Side chains at the interface of a minibinder and a sporulation protein

The surface this binder covers has two parts: a largely hydrophobic helix at the start of the target chain, and a neighboring patch, mostly loops, where a tryptophan sits among lysines, an arginine and an aspartate. The target is a sporulation protein from Fictibacillus, or possibly one domain of it.

Target sequence: MLKKCMSLFKLGQATIDLKLDSYELKPGENVNGFFLLKGRWMKQIIKRLECDLIVQNQEDKTERMIESVTTIYMSKELTPDGSIEIPMSYQLPDDLISSSPTVTYRLQTRLICDKSRCVDHDEITICG

Starting binder, a helical design of 85 residues: SAEVAEIRAWYAQLSEADLGELRNFLRRQINRYRRRHGLPPEGEDEGGAEDEDYPPLNEEDFRMYQLFFPLAQAELDRKRRAANQ

Predicted starting complex, target first:
Amino acid sequence: MLKKCMSLFKLGQATIDLKLDSYELKPGENVNGFFLLKGRWMKQIIKRLECDLIVQNQEDKTERMIESVTTIYMSKELTPDGSIEIPMSYQLPDDLISSSPTVTYRLQTRLICDKSRCVDHDEITICG
Amino acid sequence: SAEVAEIRAWYAQLSEADLGELRNFLRRQINRYRRRHGLPPEGEDEGGAEDEDYPPLNEEDFRMYQLFFPLAQAELDRKRRAANQ
């Protein structure tokens, strides 16, 4: 019963989602989309949004941050059930190797609020 | 009961503002369930399209929320009395 009650707190936390125009991309290509920040029942103050390009080796599960896509500092109230869209445009490095069963890429987005943090992962495919 | 005492202890850790928002959320979800099942709302029924972003309550969740709501209201009242001395 207590665990069910405490899960209400998680339902009240803000969410973040990155929406891309395309998830199949080429090295050096400009990636366009937007971040969608949604408020839940808990009022929160957004402090920072970080997005990083990550490569993962599927054979040994190691990961490496290739570079920061964007970092946005702010002090903005996210009202209950409100939403904020933040445009995103990013040029991929031109030396990326193609995605394969052993090399995968994702965009990792972190939203840092005064009361919580949330993370979104969006796999992308780099085509040769 | 011990379970109720645990919930009250959890609510005591929340700020007055957060507990108030949680109480409001619980009321909205209870009334959302009641509307879906042809029952009259209890208290203020200000639910809207935003409620569609939350999972719908099953019957077990509804019974649990009916326990959680009055405990949240009671603790909120207690916090407000303490703030006023």

The structures and effects described here are computed predictions, and none has been measured. Each variant is built on the best design so far, the current lead, and compared with it.

Y65A, in the binder's fourth helix, is predicted to destabilize the complex severely. Tyr65 rests against the target's Leu8, and with alanine the binder has no reliable placement. A methyl group probably cannot fill the space the ring leaves.

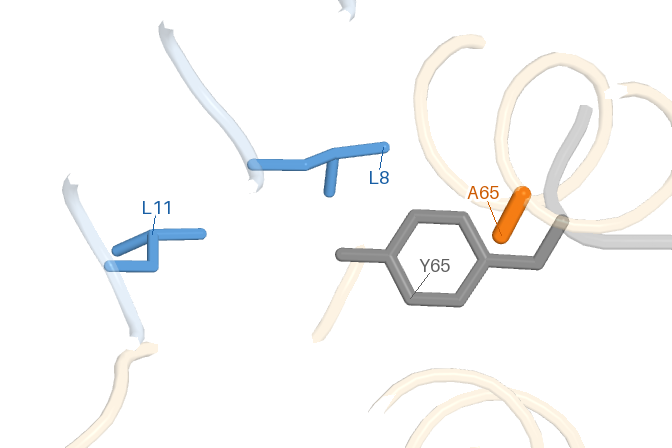
Y65A near the target's Leu8 and Leu11, with the old side chain in gray, the new one in orange and target residues in blue. The close-ups each come from a single predicted structure, whose polar contacts are dashed; the description keeps to bonds found in a majority of the models.

E21K, in the second helix, brings a large predicted loss of stability. Glu21 lies against the target's Trp41, while the lysine version finds no convincing position. The target's Lys43 and Lys115 belong to the same patch, so charge repulsion is a plausible cause.

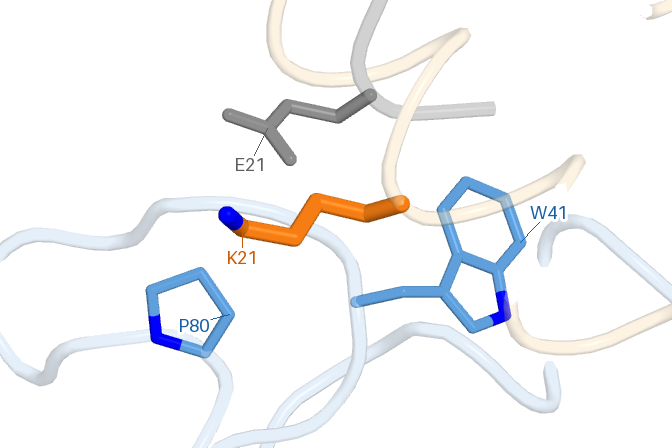
E21K beside the target's Trp41 and Pro80.

Y54I, in the loop after the third helix, is predicted to destabilize the complex. Tyr54 leans on the target's Arg40 and hydrogen bonds to its Asp81 and the backbone of its Trp41. An isoleucine side chain cannot form hydrogen bonds, which may be why the binder's placement becomes uncertain.

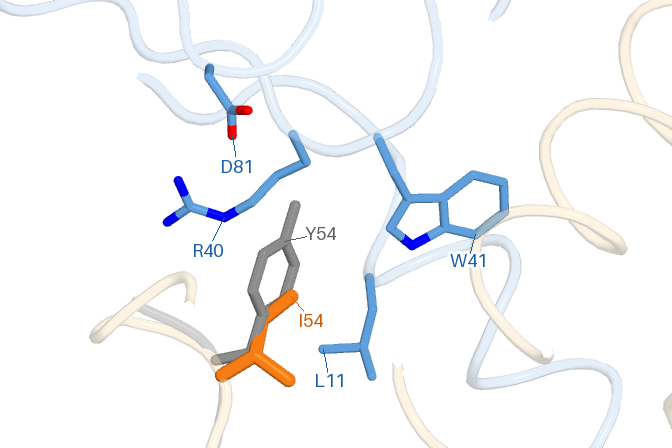
Y54I among the target's Leu11, Arg40, Trp41 and Asp81.

With L67Y, in the fourth helix, the complex is predicted to be far less stable. Leu67 touches the target's Met1, and the variant yields no trustworthy arrangement. The spot may suit a compact aliphatic group better than a long ring with a polar tip.

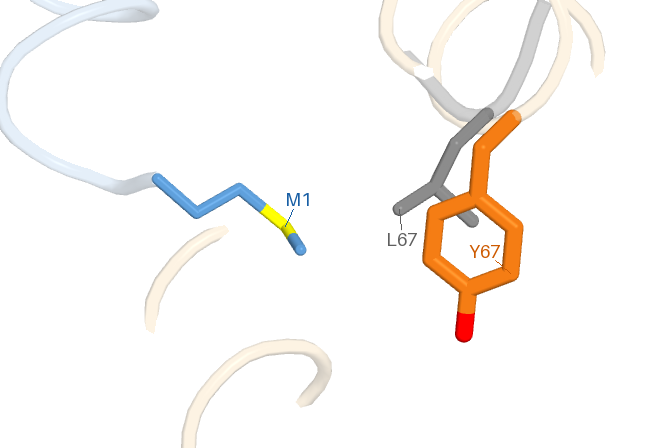
L67Y next to the target's Met1.

D61E, in the same helix, is predicted to destabilize the complex greatly. Asp61 forms a salt bridge with the target's Lys4. Glutamate keeps the charge and adds a methylene group, yet the binder no longer settles clearly, suggesting that geometry matters here as well as charge.

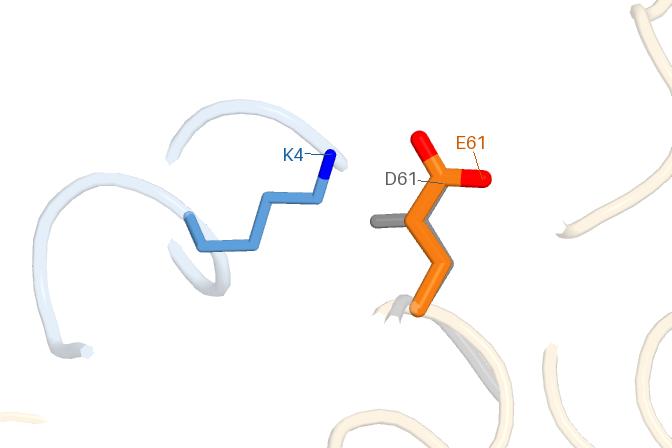
D61E near the target's Lys4, with the variant laid onto the earlier design's pose.

D61T also carries a heavy predicted cost in stability. Threonine is short but neutral, so it cannot keep the salt bridge to the target's Lys4, and the binding arrangement is again unresolved. The position seems to favor aspartate's particular combination of shape and charge.

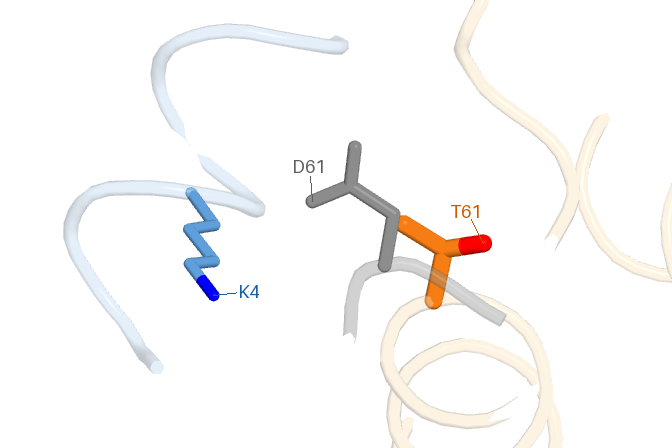
D61T near the target's Lys4.

A17E, in the second helix, is predicted to stabilize the complex. Ala17 has no lasting contact with the target, whereas glutamate reaches the target's Lys43 and forms a salt bridge. The gain likely comes from placing a negative charge beside a basic loop. This variant becomes the current lead, and A17E is carried forward.

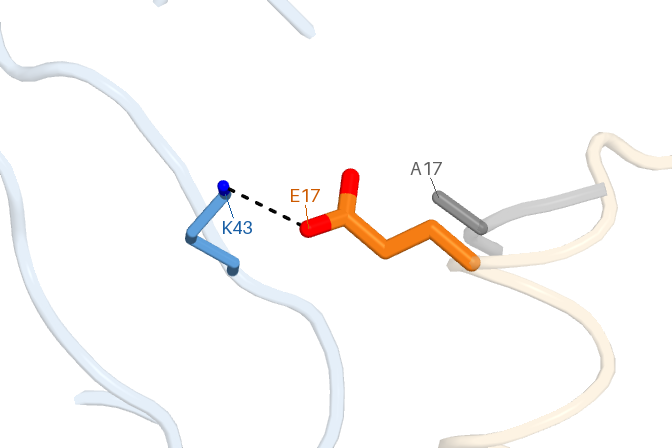
A17E beside the target's Lys43.

M64E, in the fourth helix, leaves predicted stability about unchanged. Met64 lies across the target's Met1 and Lys4, and glutamate swaps that packing for a salt bridge to Lys4. Elsewhere, binder Glu17 pairs with target Lys115 and binder Tyr54 meets target Trp41, while binder Ile7 leaves target Cys5. These shifts may cancel, and the change is not kept.

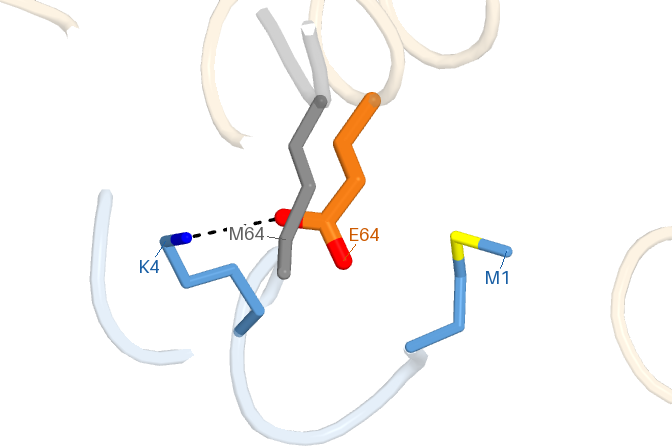
M64E with the target's Met1 and Lys4.

D53E, in the third helix, makes no clear difference to predicted stability. In the current lead, Asp53 pairs with the target's Lys38, and the longer glutamate also reaches the target's Arg40. Its greater flexibility may offset the added salt bridge, and aspartate stays.

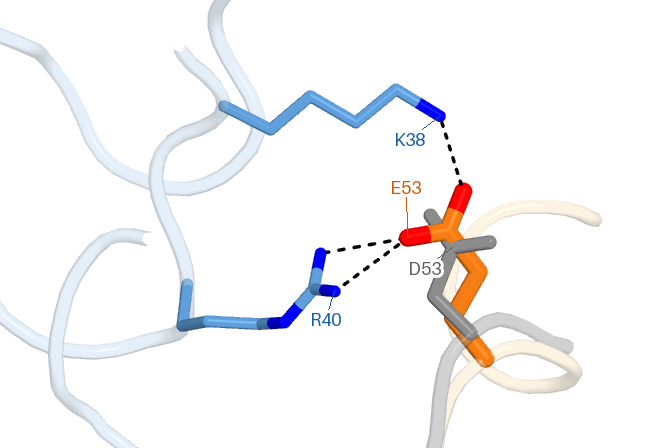
D53E with the target's Lys38 and Arg40.

M64L is predicted to be roughly neutral for the complex. Leucine covers the target's Met1 and Lys4 as methionine does, though binder Phe68 loses touch with target Leu8. Position 64 appears tolerant of quite different side chains, and the current lead stands.

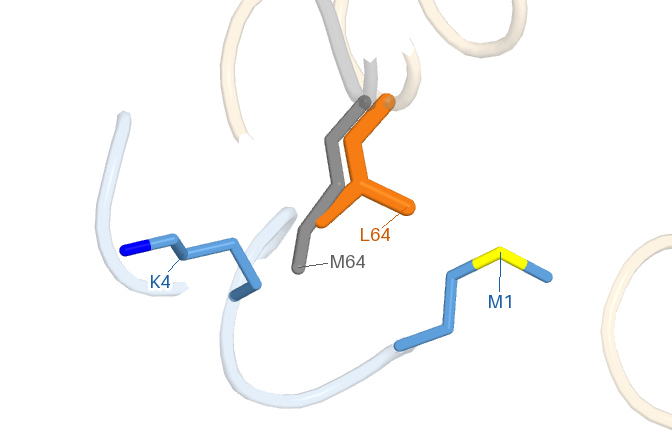
M64L with the target's Met1 and Lys4.

I7V, in the first helix, is predicted to destabilize the complex. Like isoleucine, valine touches the target's Met1, Leu2 and Cys5. Binder Phe68 parts from target Leu8, but that also happens with M64L at no clear cost, so the contacts do not explain this result.

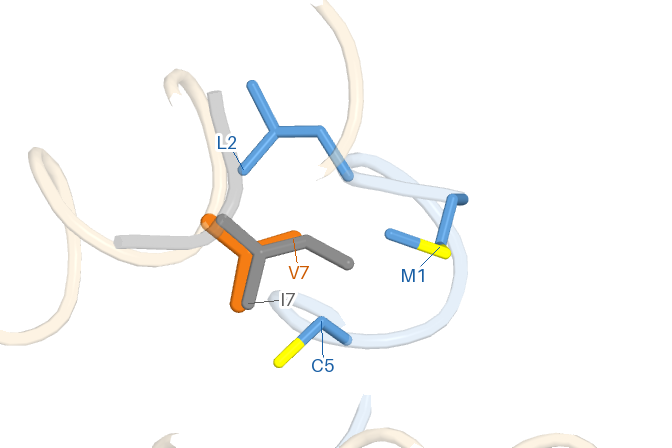
I7V among the target's Met1, Leu2 and Cys5.

Y54Q lowers the predicted stability of the complex. Glutamine only grazes the target's Arg40 and Asp81, and tyrosine's hydrogen bonds are gone. The first helix is affected too: binder Ile7 leaves target Leu2 and Cys5, and binder Trp10 trades target Met6 for Leu8. A flexible polar group apparently cannot stand in for the ring and its hydroxyl.

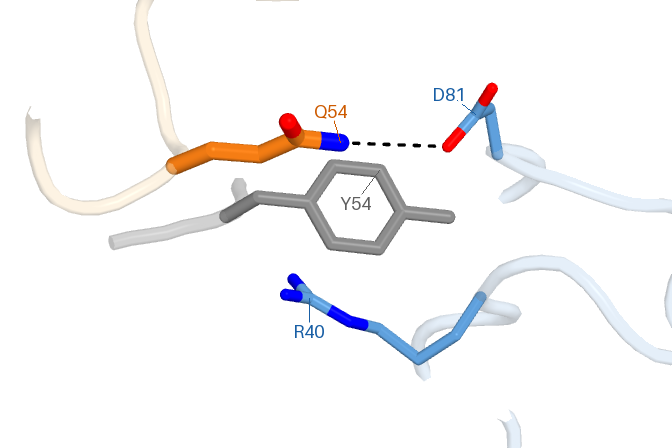
Y54Q near the target's Arg40 and Asp81, with the old binder laid onto the new pose.

Y54H is predicted to destabilize the complex sharply. Where tyrosine engages the target's Arg40, Trp41 and Asp81, histidine gives no dependable fit. It is aromatic and can hydrogen bond, so the trouble may be its shorter reach.

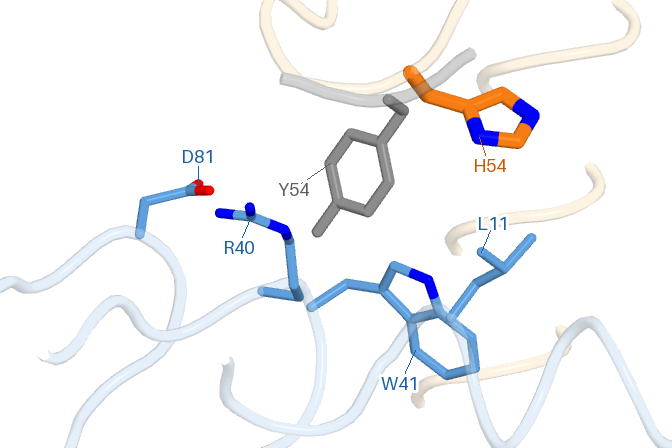
Y54H among the target's Leu11, Arg40, Trp41 and Asp81.

For F25I, in the second helix, the prediction is a much less stable complex. Phe25 sits against the target's Trp41, and with isoleucine the binder's position is left in doubt. A broad, flat ring probably matches the tryptophan better than a branched chain does.

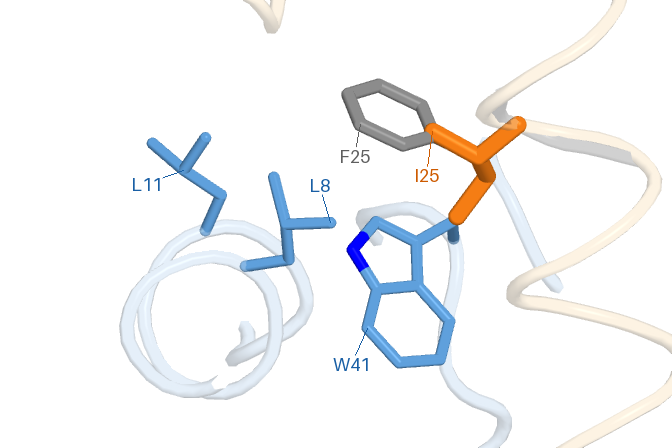
F25I near the target's Leu8, Leu11 and Trp41, with the variant laid onto the earlier design's pose.

Y54V is predicted to be strongly destabilizing. Valine offers little surface for the target's Arg40 and no polar group for its Trp41 backbone or Asp81, and no well-defined complex emerges. Taken together, the replacements suggest that this site uses both tyrosine's size and its hydroxyl.

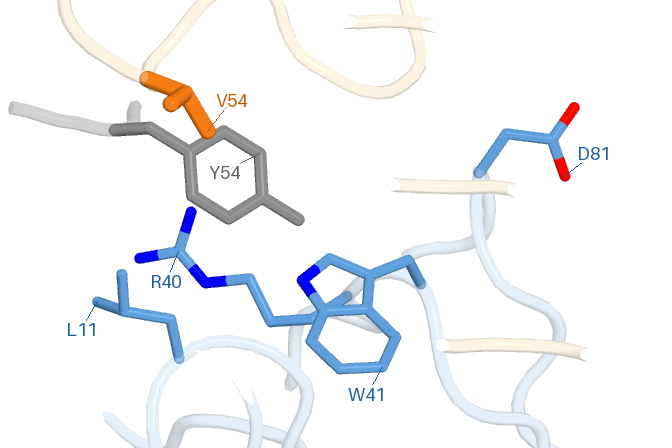
Y54V among the target's Leu11, Arg40, Trp41 and Asp81.

D18S, in the second helix, is predicted to destabilize the complex. Asp18 forms a salt bridge with the target's Lys115, while serine touches the target's Phe9 instead. Binder Glu21 takes over Lys115 and also meets target Met42 and the Lys43 backbone, but binder Leu26, Arg28 and Asp53 lose target Leu8, Asp81 and Lys38, respectively. The aspartate may help keep the wider interface aligned.

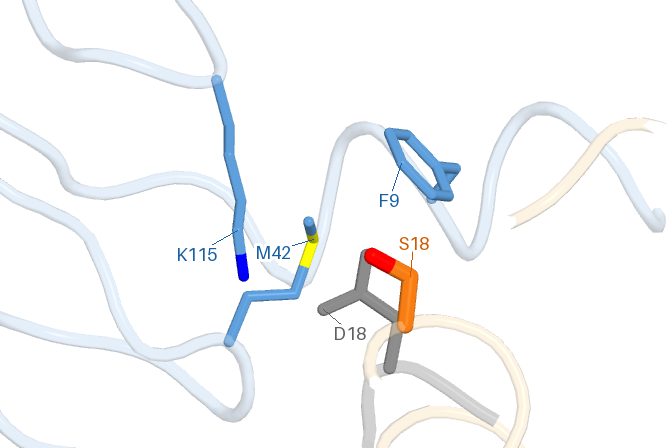
D18S with the target's Phe9, Met42 and Lys115.

With E21G, the predicted complex becomes more stable. Glutamate lies against the target's Trp41, which glycine hardly brushes. Binder Asp18 gains contact with target Met42, while binder Leu14 leaves target Phe9. Removing the side chain may let the helix sit closer to the target's loop, whereas lysine brings both bulk and positive charge. E21G joins A17E in the current lead.

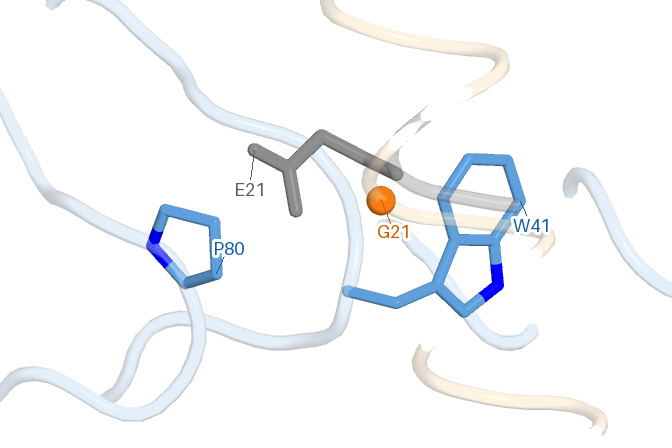
E21G beside the target's Trp41 and Pro80.

Y11L, in the first helix, is predicted to stabilize the complex. Tyr11 touches the target's Cys5, but leucine has no persistent target contact, so the benefit is probably indirect. Binder Asp18 gains a hydrogen bond to the target's Lys43 backbone, and binder Glu60 pairs with target Lys4. Binder Trp10 moves from target Met6 to Leu8, and binder Ile7 releases target Leu2 and Cys5, though those shifts also accompany Y54Q. The change is kept.

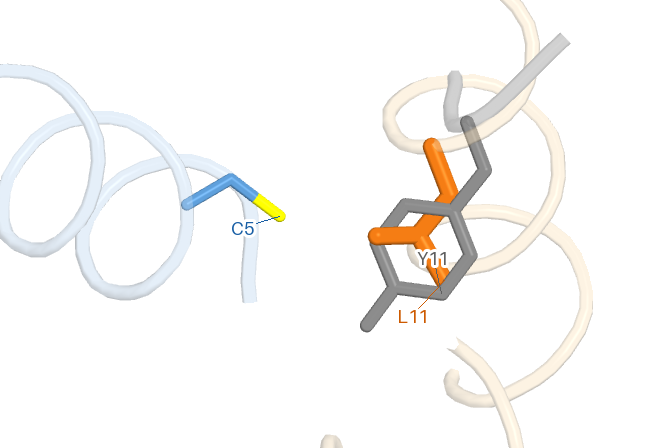
Y11L next to the target's Cys5.

The best design of the series is A17E/E21G/Y11L. It is predicted to form a far more stable complex than the starting binder, with a confidently modelled interface.

Final sequence: SAEVAEIRAWLAQLSEEDLGGLRNFLRRQINRYRRRHGLPPEGEDEGGAEDEDYPPLNEEDFRMYQLFFPLAQAELDRKRRAANQ

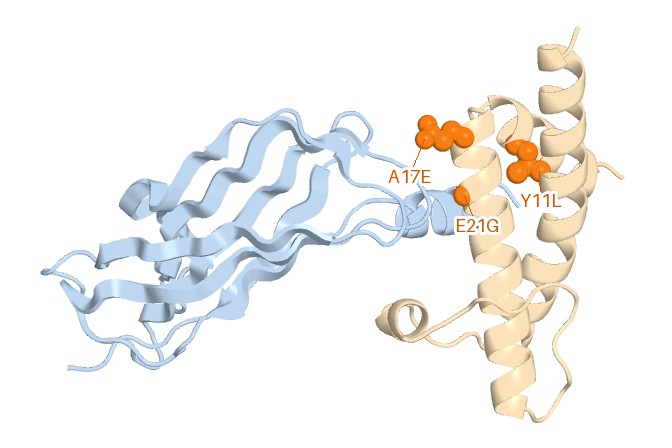
The whole final complex, with the target in pale blue, the binder in pale orange and the A17E/E21G/Y11L changes as orange spheres.

The predictions favor a binder that meets this target with a hydrophobic center. The binder's Ile7, Trp10, Tyr65 and Phe68 cover the target's opening helix, its Leu22 and Phe25 sit against target Trp41, and its Tyr54 rests on target Arg40. Around them, charges are matched: binder Glu17, Asp18, Asp53 and Glu60 pair with target Lys43, Lys115, Lys38 and Lys4, and binder Arg28 pairs with target Asp81.

Within the binder, the predictions also favor glycine at 21 and leucine at 11, and allow some freedom at 53 and 64. They argue against replacing the aromatic residues at 25, 54 and 65, shortening Ile7, removing the charge at 18 or putting lysine at 21. Asp61 and Leu67 are likewise favored over the alternatives tried, although neither is among the final design's steady contacts with the target.